The target is a DUF5625 family protein from Pseudomonadaceae.

Target sequence: MKNLLTLLLMTIATYGCSNEKDSILIPINSENTESNFTIKEPDSYTLALAFACDCEGNPEKLDKFSRDITGFIRDKERGIGSIQTSVTITIKNSKNEFTRKTYIENGSSGSIYTKLEEQDLKVSLRVLNGLPNLKNGDYSIKIENLSPTDIFEKYRTFILINHINPKV

Starting minibinder: MRIVTFHFKLSAPMSDEAFDVAELIEELAKEHNILVIYLGPGKGLEEYKKAYERLKAEVEALQ

Computed backbone of the complex, before any changes:
């Protein structure tokens, strides 16, 4: 029962507070991940690739995560920038209408610090796409063609589907 | 959890000063459970400084 999606939903639902809109977090468990998700509120959403690090209190682990994933390093300390990743994502609605696209990204588009399974995690996001005007309903998602494979094995990874906040 | 979105992408690698500002942003966001998202073309140090000031204003609004 202790998966990230369940924990996030419990946190949001248990308190009924400032994080009232659902964040959908889909673990990437294998080279070919298939899953389902439900949109409760029609809105525009963000699609992102997320990498997690149990880095608290471990500066060597954080440094490796920064070099591999986030790219938060000083320009005079580097050899190579963050590792470029590729992932192919198919999202299908209840009418079997679907999109399929391959995303190639590096670096970080954002950070979350969260607690999962009693571990403090730094989560780095790579925003892949916008999902405009997503209607309420049930969807399927397929995640495949992960490259480089070793990075997806090394770090806990997820697809995040989250509301866009236009106030900023 | 509050979300704050800036309309520039965080460029990497960073000058030392840009890195220092980015660390301030992350520490403040971590302290206040804020998700910070960077979207758009990369900008220089002045945009990082503006982002930090904006985040401080968001935090003050929570108090």
């Amino acid at each position: 029962m202790k998966n990230l999606l369940t924990l996030l939903l419990m946190t949001i639902a248990t308190y009924g507070c400032s994080n009232e809109k659902d964040s959908i977090l889909i673990p990437i468990n294998s080279e070919n991940t298939e899953s389902n998700f439900t949109i409760k509120e029609p809105d525009s959403y963000t699609l992102a690739l997320a990498f997690a690090c149990d880095c608290e209190g471990n500066p060597e682990k954080l440094d490796k995560f920064s070099r591999d994933i986030t790219g938060f390093i000083r320009d005079k300390e580097r050899g190579i920038g963050s590792i470029q990743t590729s992932v192919t994502i198919t999202i299908k609605n209840s009418k079997n209408e679907f999109t399929r696209k391959t995303y190639i990204e590096n670096g970080s588009s954002g950070s979350i610090y969260t607690k999962l399974e009693e571990q403090d995690l730094k989560v780095s996001l790579r925003v892949l796409n916008g999902l405009p005007n997503l209607k309420n309903g049930d969807y399927s998602i397929k995640i495949e063609n992960l490259s480089p494979t070793d990075i997806f094995e090394k770090y806990r990874t997820f697809i995040l589907i989250n509301h866009i906040n236009p106030k900023v | 959890m509050r979300i704050v979105t800036f309309h520039f992408k965080l460029s990497a690698p960073m000058s030392d000063e840009a890195f220092d500002v980015a660390e301030l942003i992350e520490e403040l966001a971590k302290e206040h459970n804020i998700l910070v998202i960077y979207l758009g073309p990369g900008k220089g140090l002045e945009e990082y400084k503006k982002a930090y000031e904006r985040l401080k204003a968001e935090v003050e609004a929570l108090q």

Nothing here rests on a binding measurement, as every structure and every effect is a computed prediction.

The first variant is Arg54→Met, made on the starting design, which serves as our template, the best design so far. Arg54, in the binder's second helix, only grazes the target's Lys167 and Val168. When it comes to this edit, predicted binding stays about where it was. Methionine still just brushes Val168, and binder Leu35 picks up target Leu125. The position probably lies too near the rim for its charge to matter much, and the template keeps arginine.

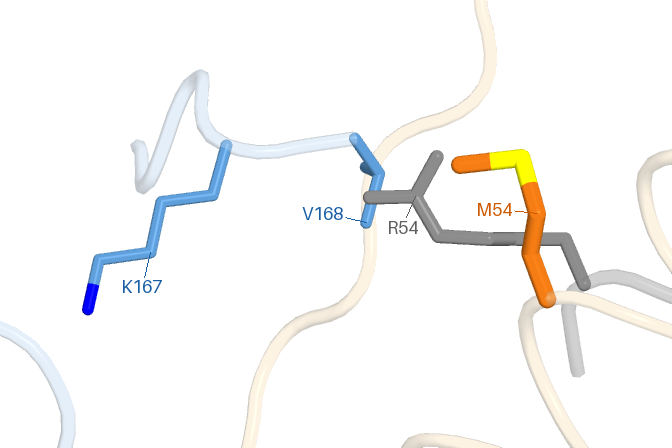
Arg54→Met near target Lys167 and Val168, with the old side chain in gray, the new one in orange and target residues in blue. Only one of the repeated predictions is pictured each time, with dashes for its possible hydrogen bonds; the text counts only contacts that most of the models share.

Next is Met14→Lys, in the loop before the first helix. Met14 rests against target Phe72 and shares a backbone hydrogen bond with Ile73. When lysine is introduced, predicted binding improves. The pose shifts, and Lys14 keeps only a glancing contact with target Arg78. Binder Ala12 and Pro13 now meet Phe72, while Glu26 leaves it. The gain may come from this reseating of the loop, since the lysine itself touches so little. The edit is carried forward.

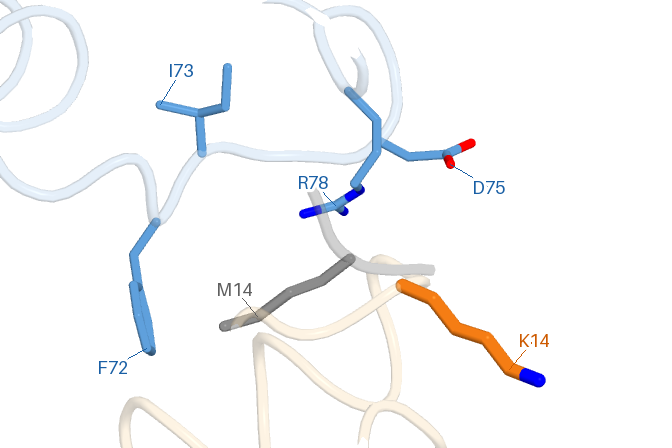
Met14→Lys with target Phe72, Ile73, Asp75 and Arg78.

Phe19→Tyr adds a hydroxyl to a first-helix ring that nestles against target Phe72, Ile73 and Arg74. The edit greatly weakens predicted binding. The variant cannot be placed reliably on the target, so its contacts are unknown. Plausibly the site has no room for the hydroxyl, or no partner to repay its loss of water. Phe19 stays.

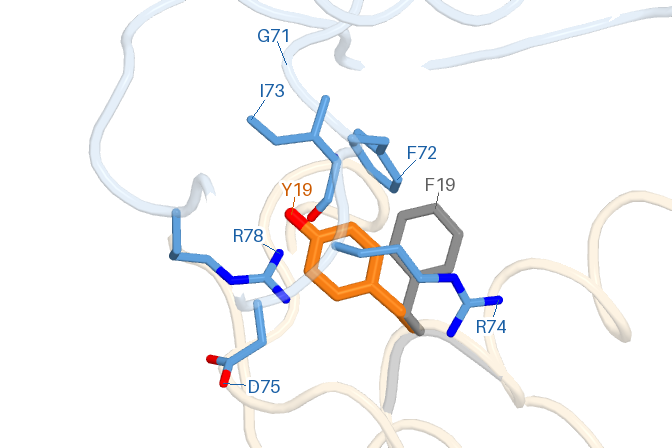
Phe19→Tyr, laid onto the template's pose, beside target Phe72, Ile73 and Arg74.

Val36→Leu falls in the binder's second strand, where valine pairs through its backbone with target Ser111. This variant shows better predicted binding. Leucine keeps the same hydrogen bond. Elsewhere, binder Arg2 reaches target Glu20 and Asp16 escapes a like-charge encounter with target Asp75, although Glu26 loses its hydrogen bond to target Tyr113. The contacts at position 36 do not explain the gain, which may be indirect. Leu36 joins the template.

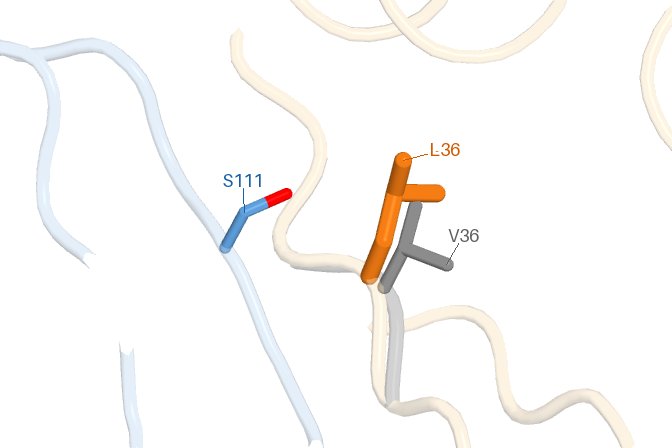
Val36→Leu beside target Ser111.

Lys30→Leu/Leu36→His alters two sites together. Lys30, in the first helix, forms a salt bridge with target Glu56 and lies against Tyr113, while Leu36 pairs with Ser111. The verdict on predicted affinity is a steep decline from the template. No trustworthy pose emerges. Removing the salt bridge could be costly, as could putting a polar ring in place of leucine, but we cannot separate the two effects. Neither edit is kept.

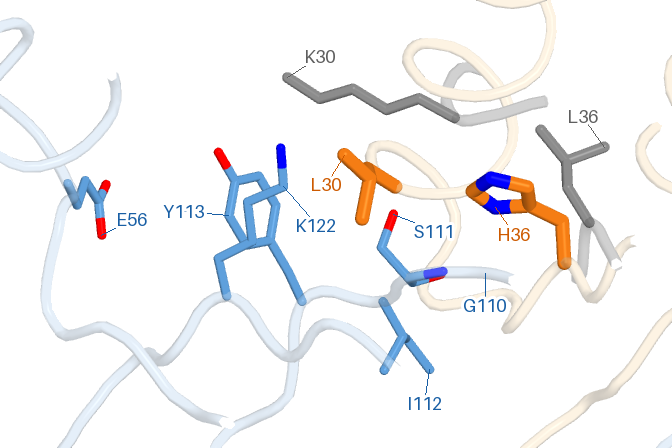
Lys30→Leu/Leu36→His with target Glu56, Ser111, Ile112 and Tyr113.

His7→Ile changes a first-strand residue that makes only slight contact with target Ile164. For this binder, the edit is predicted to hinder binding severely. Isoleucine finds no lasting contact, and binder Leu39, on the second strand, loses target Ser109 and Val127. The histidine may help position the strands, though its own contact hardly accounts for so large an effect. It remains in the template.

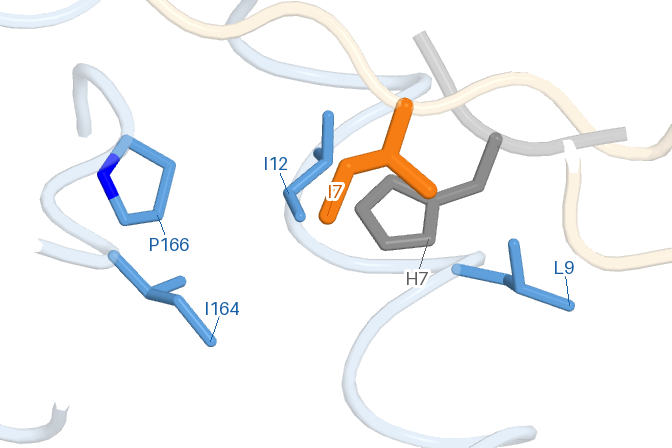
His7→Ile with target Ile164 and Pro166.

Ile3→Val trims one carbon from a first-strand side chain that leans on target Ile112. With this edit, predicted binding gets better. Val3 still reaches Ile112 and adds a backbone hydrogen bond with target Lys21, while binder Met1 gains target Leu25. The smaller side chain probably lets the strand settle close enough to pair with the target's, and it remains hydrophobic and well suited to a strand. Val3 is adopted.

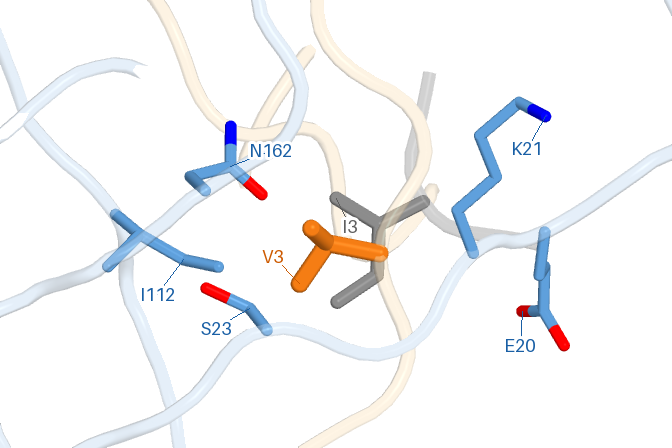
Ile3→Val among target Glu20, Lys21, Ser23, Ile112 and Asn162.

Now take Tyr38→His/Glu58→Tyr. Tyr38, in the second strand, lies against target Phe72, Ser109 and Gly110 and pairs with the Ser109 backbone. Glu58, in the second helix, just skims target Cys17. When both edits enter the template, predicted binding improves. His38 preserves the tyrosine's contacts, adds Ser108 and hydrogen-bonds to the Gly110 backbone. Tyr58 settles against target Val168, as does binder Phe6, and Val4 meets target Asn19. A compact polar ring seems to suit the serine-rich strand, and an aromatic face the nonpolar valine, but neither edit can be credited alone. Both go forward.

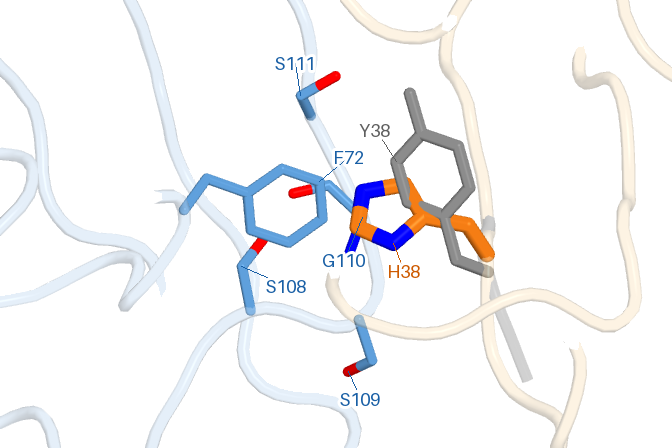
Tyr38→His with target Phe72 and Ser108 through Ser111.

Thr5→Gln lengthens a first-strand side chain that hydrogen-bonds to target Asn162. The edit weakens predicted binding. Glutamine keeps that bond and adds one to target Thr46, yet binder Met1 loses its backbone pairing with target Ser23 and its contacts with Ser23 and Leu25. The longer side chain may pull the strand out of position, so an extra hydrogen bond need not mean a better interface. Thr5 stays.

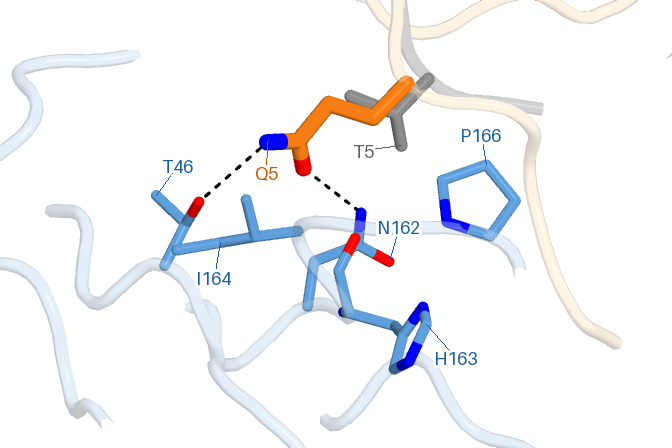
Thr5→Gln with target Thr46, Asn162 and Pro166.

Pro13→Ile replaces a loop proline that sits against target Phe72. This variant shows much poorer predicted binding. Isoleucine scarcely reaches the ring, and the pose moves. Binder Ala22 and Glu23 now meet Phe72 and Val3 meets target Asn165, but Met1 comes away from Ser23 and Leu25. Proline's restricted backbone probably holds the loop in a shape that another hydrophobic residue does not reproduce. The edit is dropped.

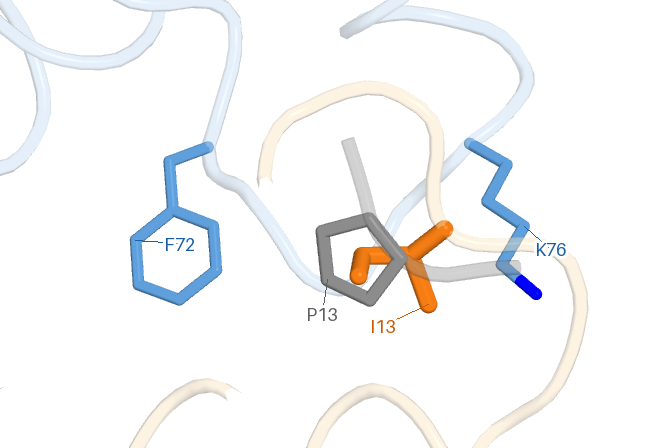
Pro13→Ile near target Phe72 and Lys76.

Thr5→Val/Lys14→Gln combines a strand edit with a loop edit. Thr5 hydrogen-bonds to target Asn162, and in the current template Lys14 makes a backbone hydrogen bond to target Arg78. Predicted affinity registers a decline. Valine, similar in shape to threonine but without its hydroxyl, gives up Asn162 and touches target Pro166. Gln14 only grazes Arg78, and binder Glu26 loses its hydrogen bond to target Ser111. Any of these losses could contribute, and both edits are set aside.

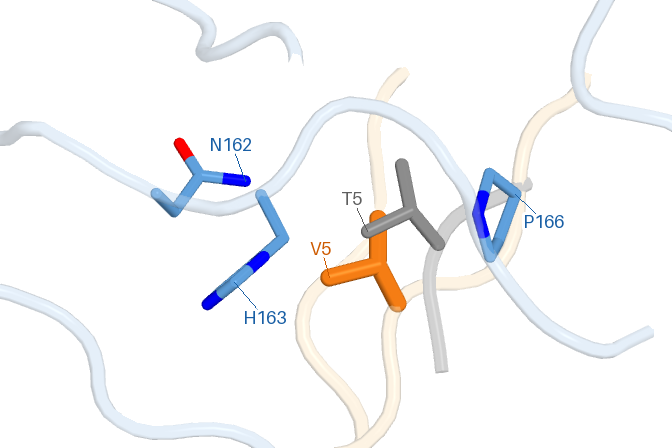
Thr5→Val with target Asn162, His163 and Pro166.

Ala12→Phe enlarges a loop residue whose methyl group touches target Phe72. For this binder, the edit is predicted to hinder binding greatly. The new ring also touches Phe72 but finds no further partner, and binder Ile37 loses target Val127. Pairing aromatic rings can be favorable, but here the bulk may disturb the seating of the second strand. Ala12 is retained.

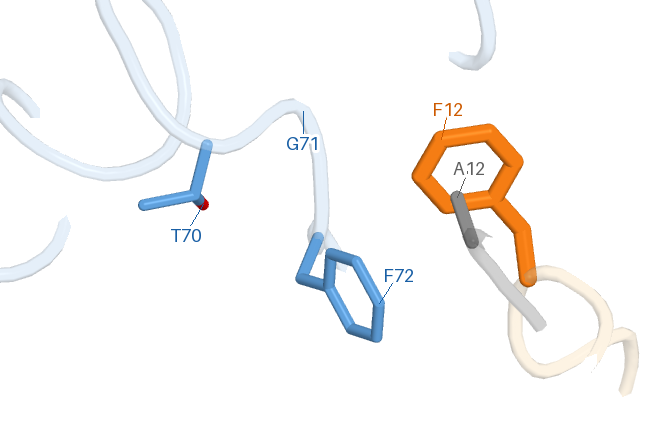
Ala12→Phe beside target Thr70, Gly71 and Phe72.

Val3→Asp puts a charge on the first-strand residue that pairs with the backbone of target Lys21. With this edit, predicted binding gets far worse. Aspartate hydrogen-bonds to target Asn162 instead. Binder Met1 loses its Ser23 pairing and its Leu25 contact, and Arg2 loses its hydrogen bond to the backbone of target Glu20. Aspartate is a poor strand former and costly to bury. Taken with isoleucine and valine, it suggests that this position needs a small nonpolar side chain, so Val3 stays.

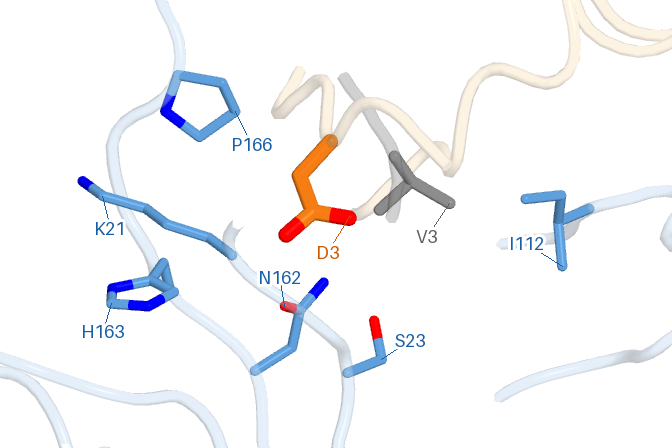
Val3→Asp among target Lys21, Ser23, Ile112 and Asn162.

Met1→Glu changes the start of that strand. Met1 pairs with the backbone of target Ser23 and tucks against Ser23, Leu25, Ile112 and Thr114. When glutamate is introduced, predicted binding is sharply weakened. Glu1 holds no stable contact, binder Arg2 loses its salt bridge with target Asp22, and Val3 loses its pairing with Lys21. A carboxylate probably cannot stand in for methionine on this largely nonpolar patch, and the strand end comes loose. Met1 is kept.

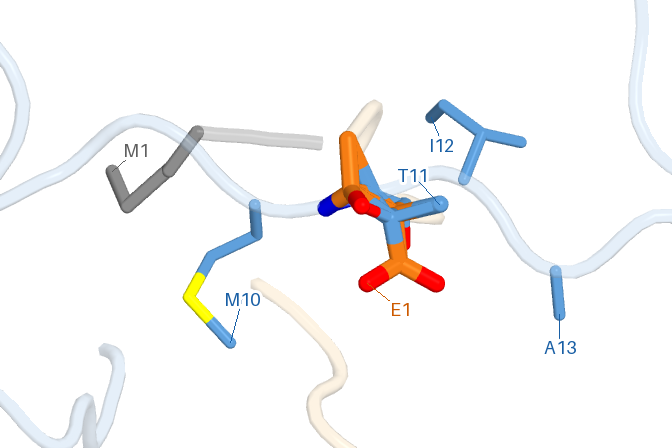
Met1→Glu, with the old binder laid onto the new pose, near target Met10, Thr11, Ile12 and Ala13.

Glu23→Gln neutralizes a first-helix residue that forms a salt bridge with target Arg74. The edit has essentially no effect on predicted binding. Gln23 makes no persistent contact, and binder Asp16 trades its backbone hydrogen bond to Arg74 for a packing contact. Binder Ala22 gains target Phe72, and Glu26 hydrogen-bonds to Tyr113. The bridge may be dispensable because binder Asp20 also pairs with Arg74, or the new contacts may offset its loss. The template keeps Glu23.

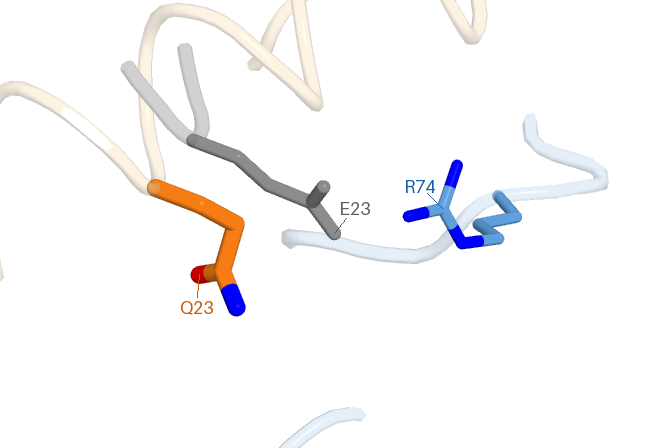
Glu23→Gln beside target Arg74.

Ser15→Tyr sits in the loop just ahead of the first helix, where serine lightly touches target Arg78. This variant shows far poorer predicted binding. It yields no dependable pose, so contacts offer no explanation. Serine often caps the start of a helix, and tyrosine might remove such a cap or crowd the target's loop. Ser15 remains.

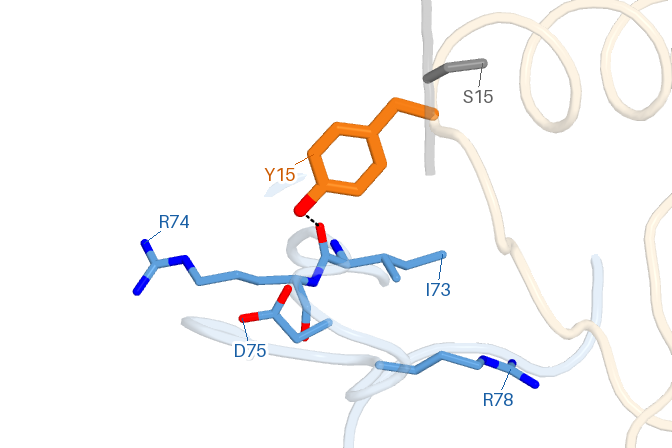
Ser15→Tyr near target Ile73, Arg74, Asp75 and Arg78.

Phe19→Arg/Glu23→His changes neighboring turns of the first helix. Phe19 lies against target Phe72, Ile73 and Arg74, and Glu23 forms its salt bridge with Arg74. Predicted affinity falls far below the template's. Again the binder cannot be placed with confidence. Since glutamine is tolerated at position 23 and even tyrosine is not at 19, suspicion falls on putting a positive charge in the ring's place beside Arg74. Neither edit is tested alone, however, and neither is kept.

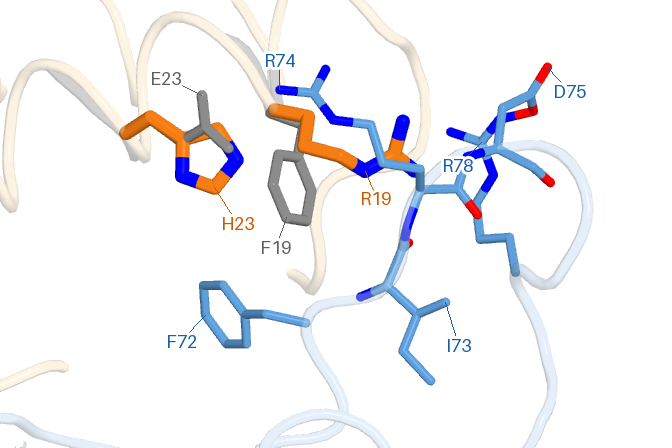
Phe19→Arg/Glu23→His, laid onto the template's pose, with target Phe72, Ile73, Arg74, Asp75 and Arg78.

The best design overall carries Ile3→Val/Met14→Lys/Val36→Leu/Tyr38→His/Glu58→Tyr. It is predicted to bind far better than the starting design, and its interface is modelled with confidence.

Final sequence: MRVVTFHFKLSAPKSDEAFDVAELIEELAKEHNILLIHLGPGKGLEEYKKAYERLKAYVEALQ

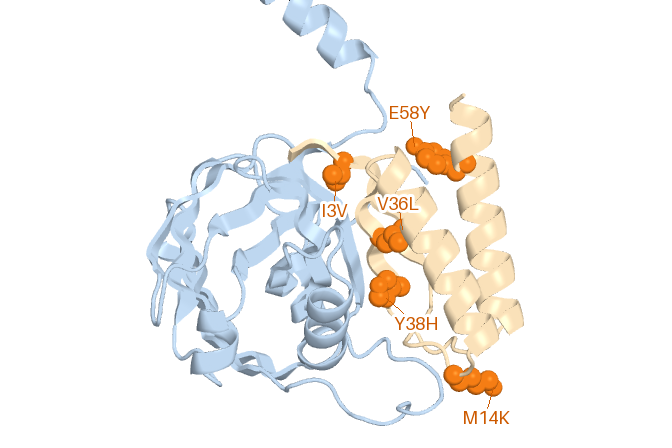
The final complex, with the target in pale blue, the binder in pale orange and the side chains that differ from the start as orange spheres.

The predictions favor a binder that pairs a strand with each of two target strands. Along target Lys21 to Ser23, they favor a flexible hydrophobic Met1 reaching Leu25 and Ile112, a small nonpolar Val3, and a short polar Thr5 bonding to Asn162, with histidine retained at position 7. Along target Ser109 to Ser111, binder Leu36 and His38 supply the backbone pairing, while hydrophobic Leu35, Ile37 and Leu39 cover target Ile112, Leu125 and Val127. His38 is supported only in combination with Tyr58, which meets target Val168.

Around target Phe72, the predictions favor a compact loop of Ala12, Pro13, Lys14 and Ser15, followed by the unsubstituted ring of Phe19. Binder Asp20 and Lys30 complement the charges of target Arg74 and Glu56, whereas the charges at binder positions 23 and 54 each appear dispensable. The changes to avoid are acidic side chains at positions 1 and 3, a longer side chain at 5, bulky rings at 12 and 15, and loss of the proline at 13 or the phenylalanine at 19.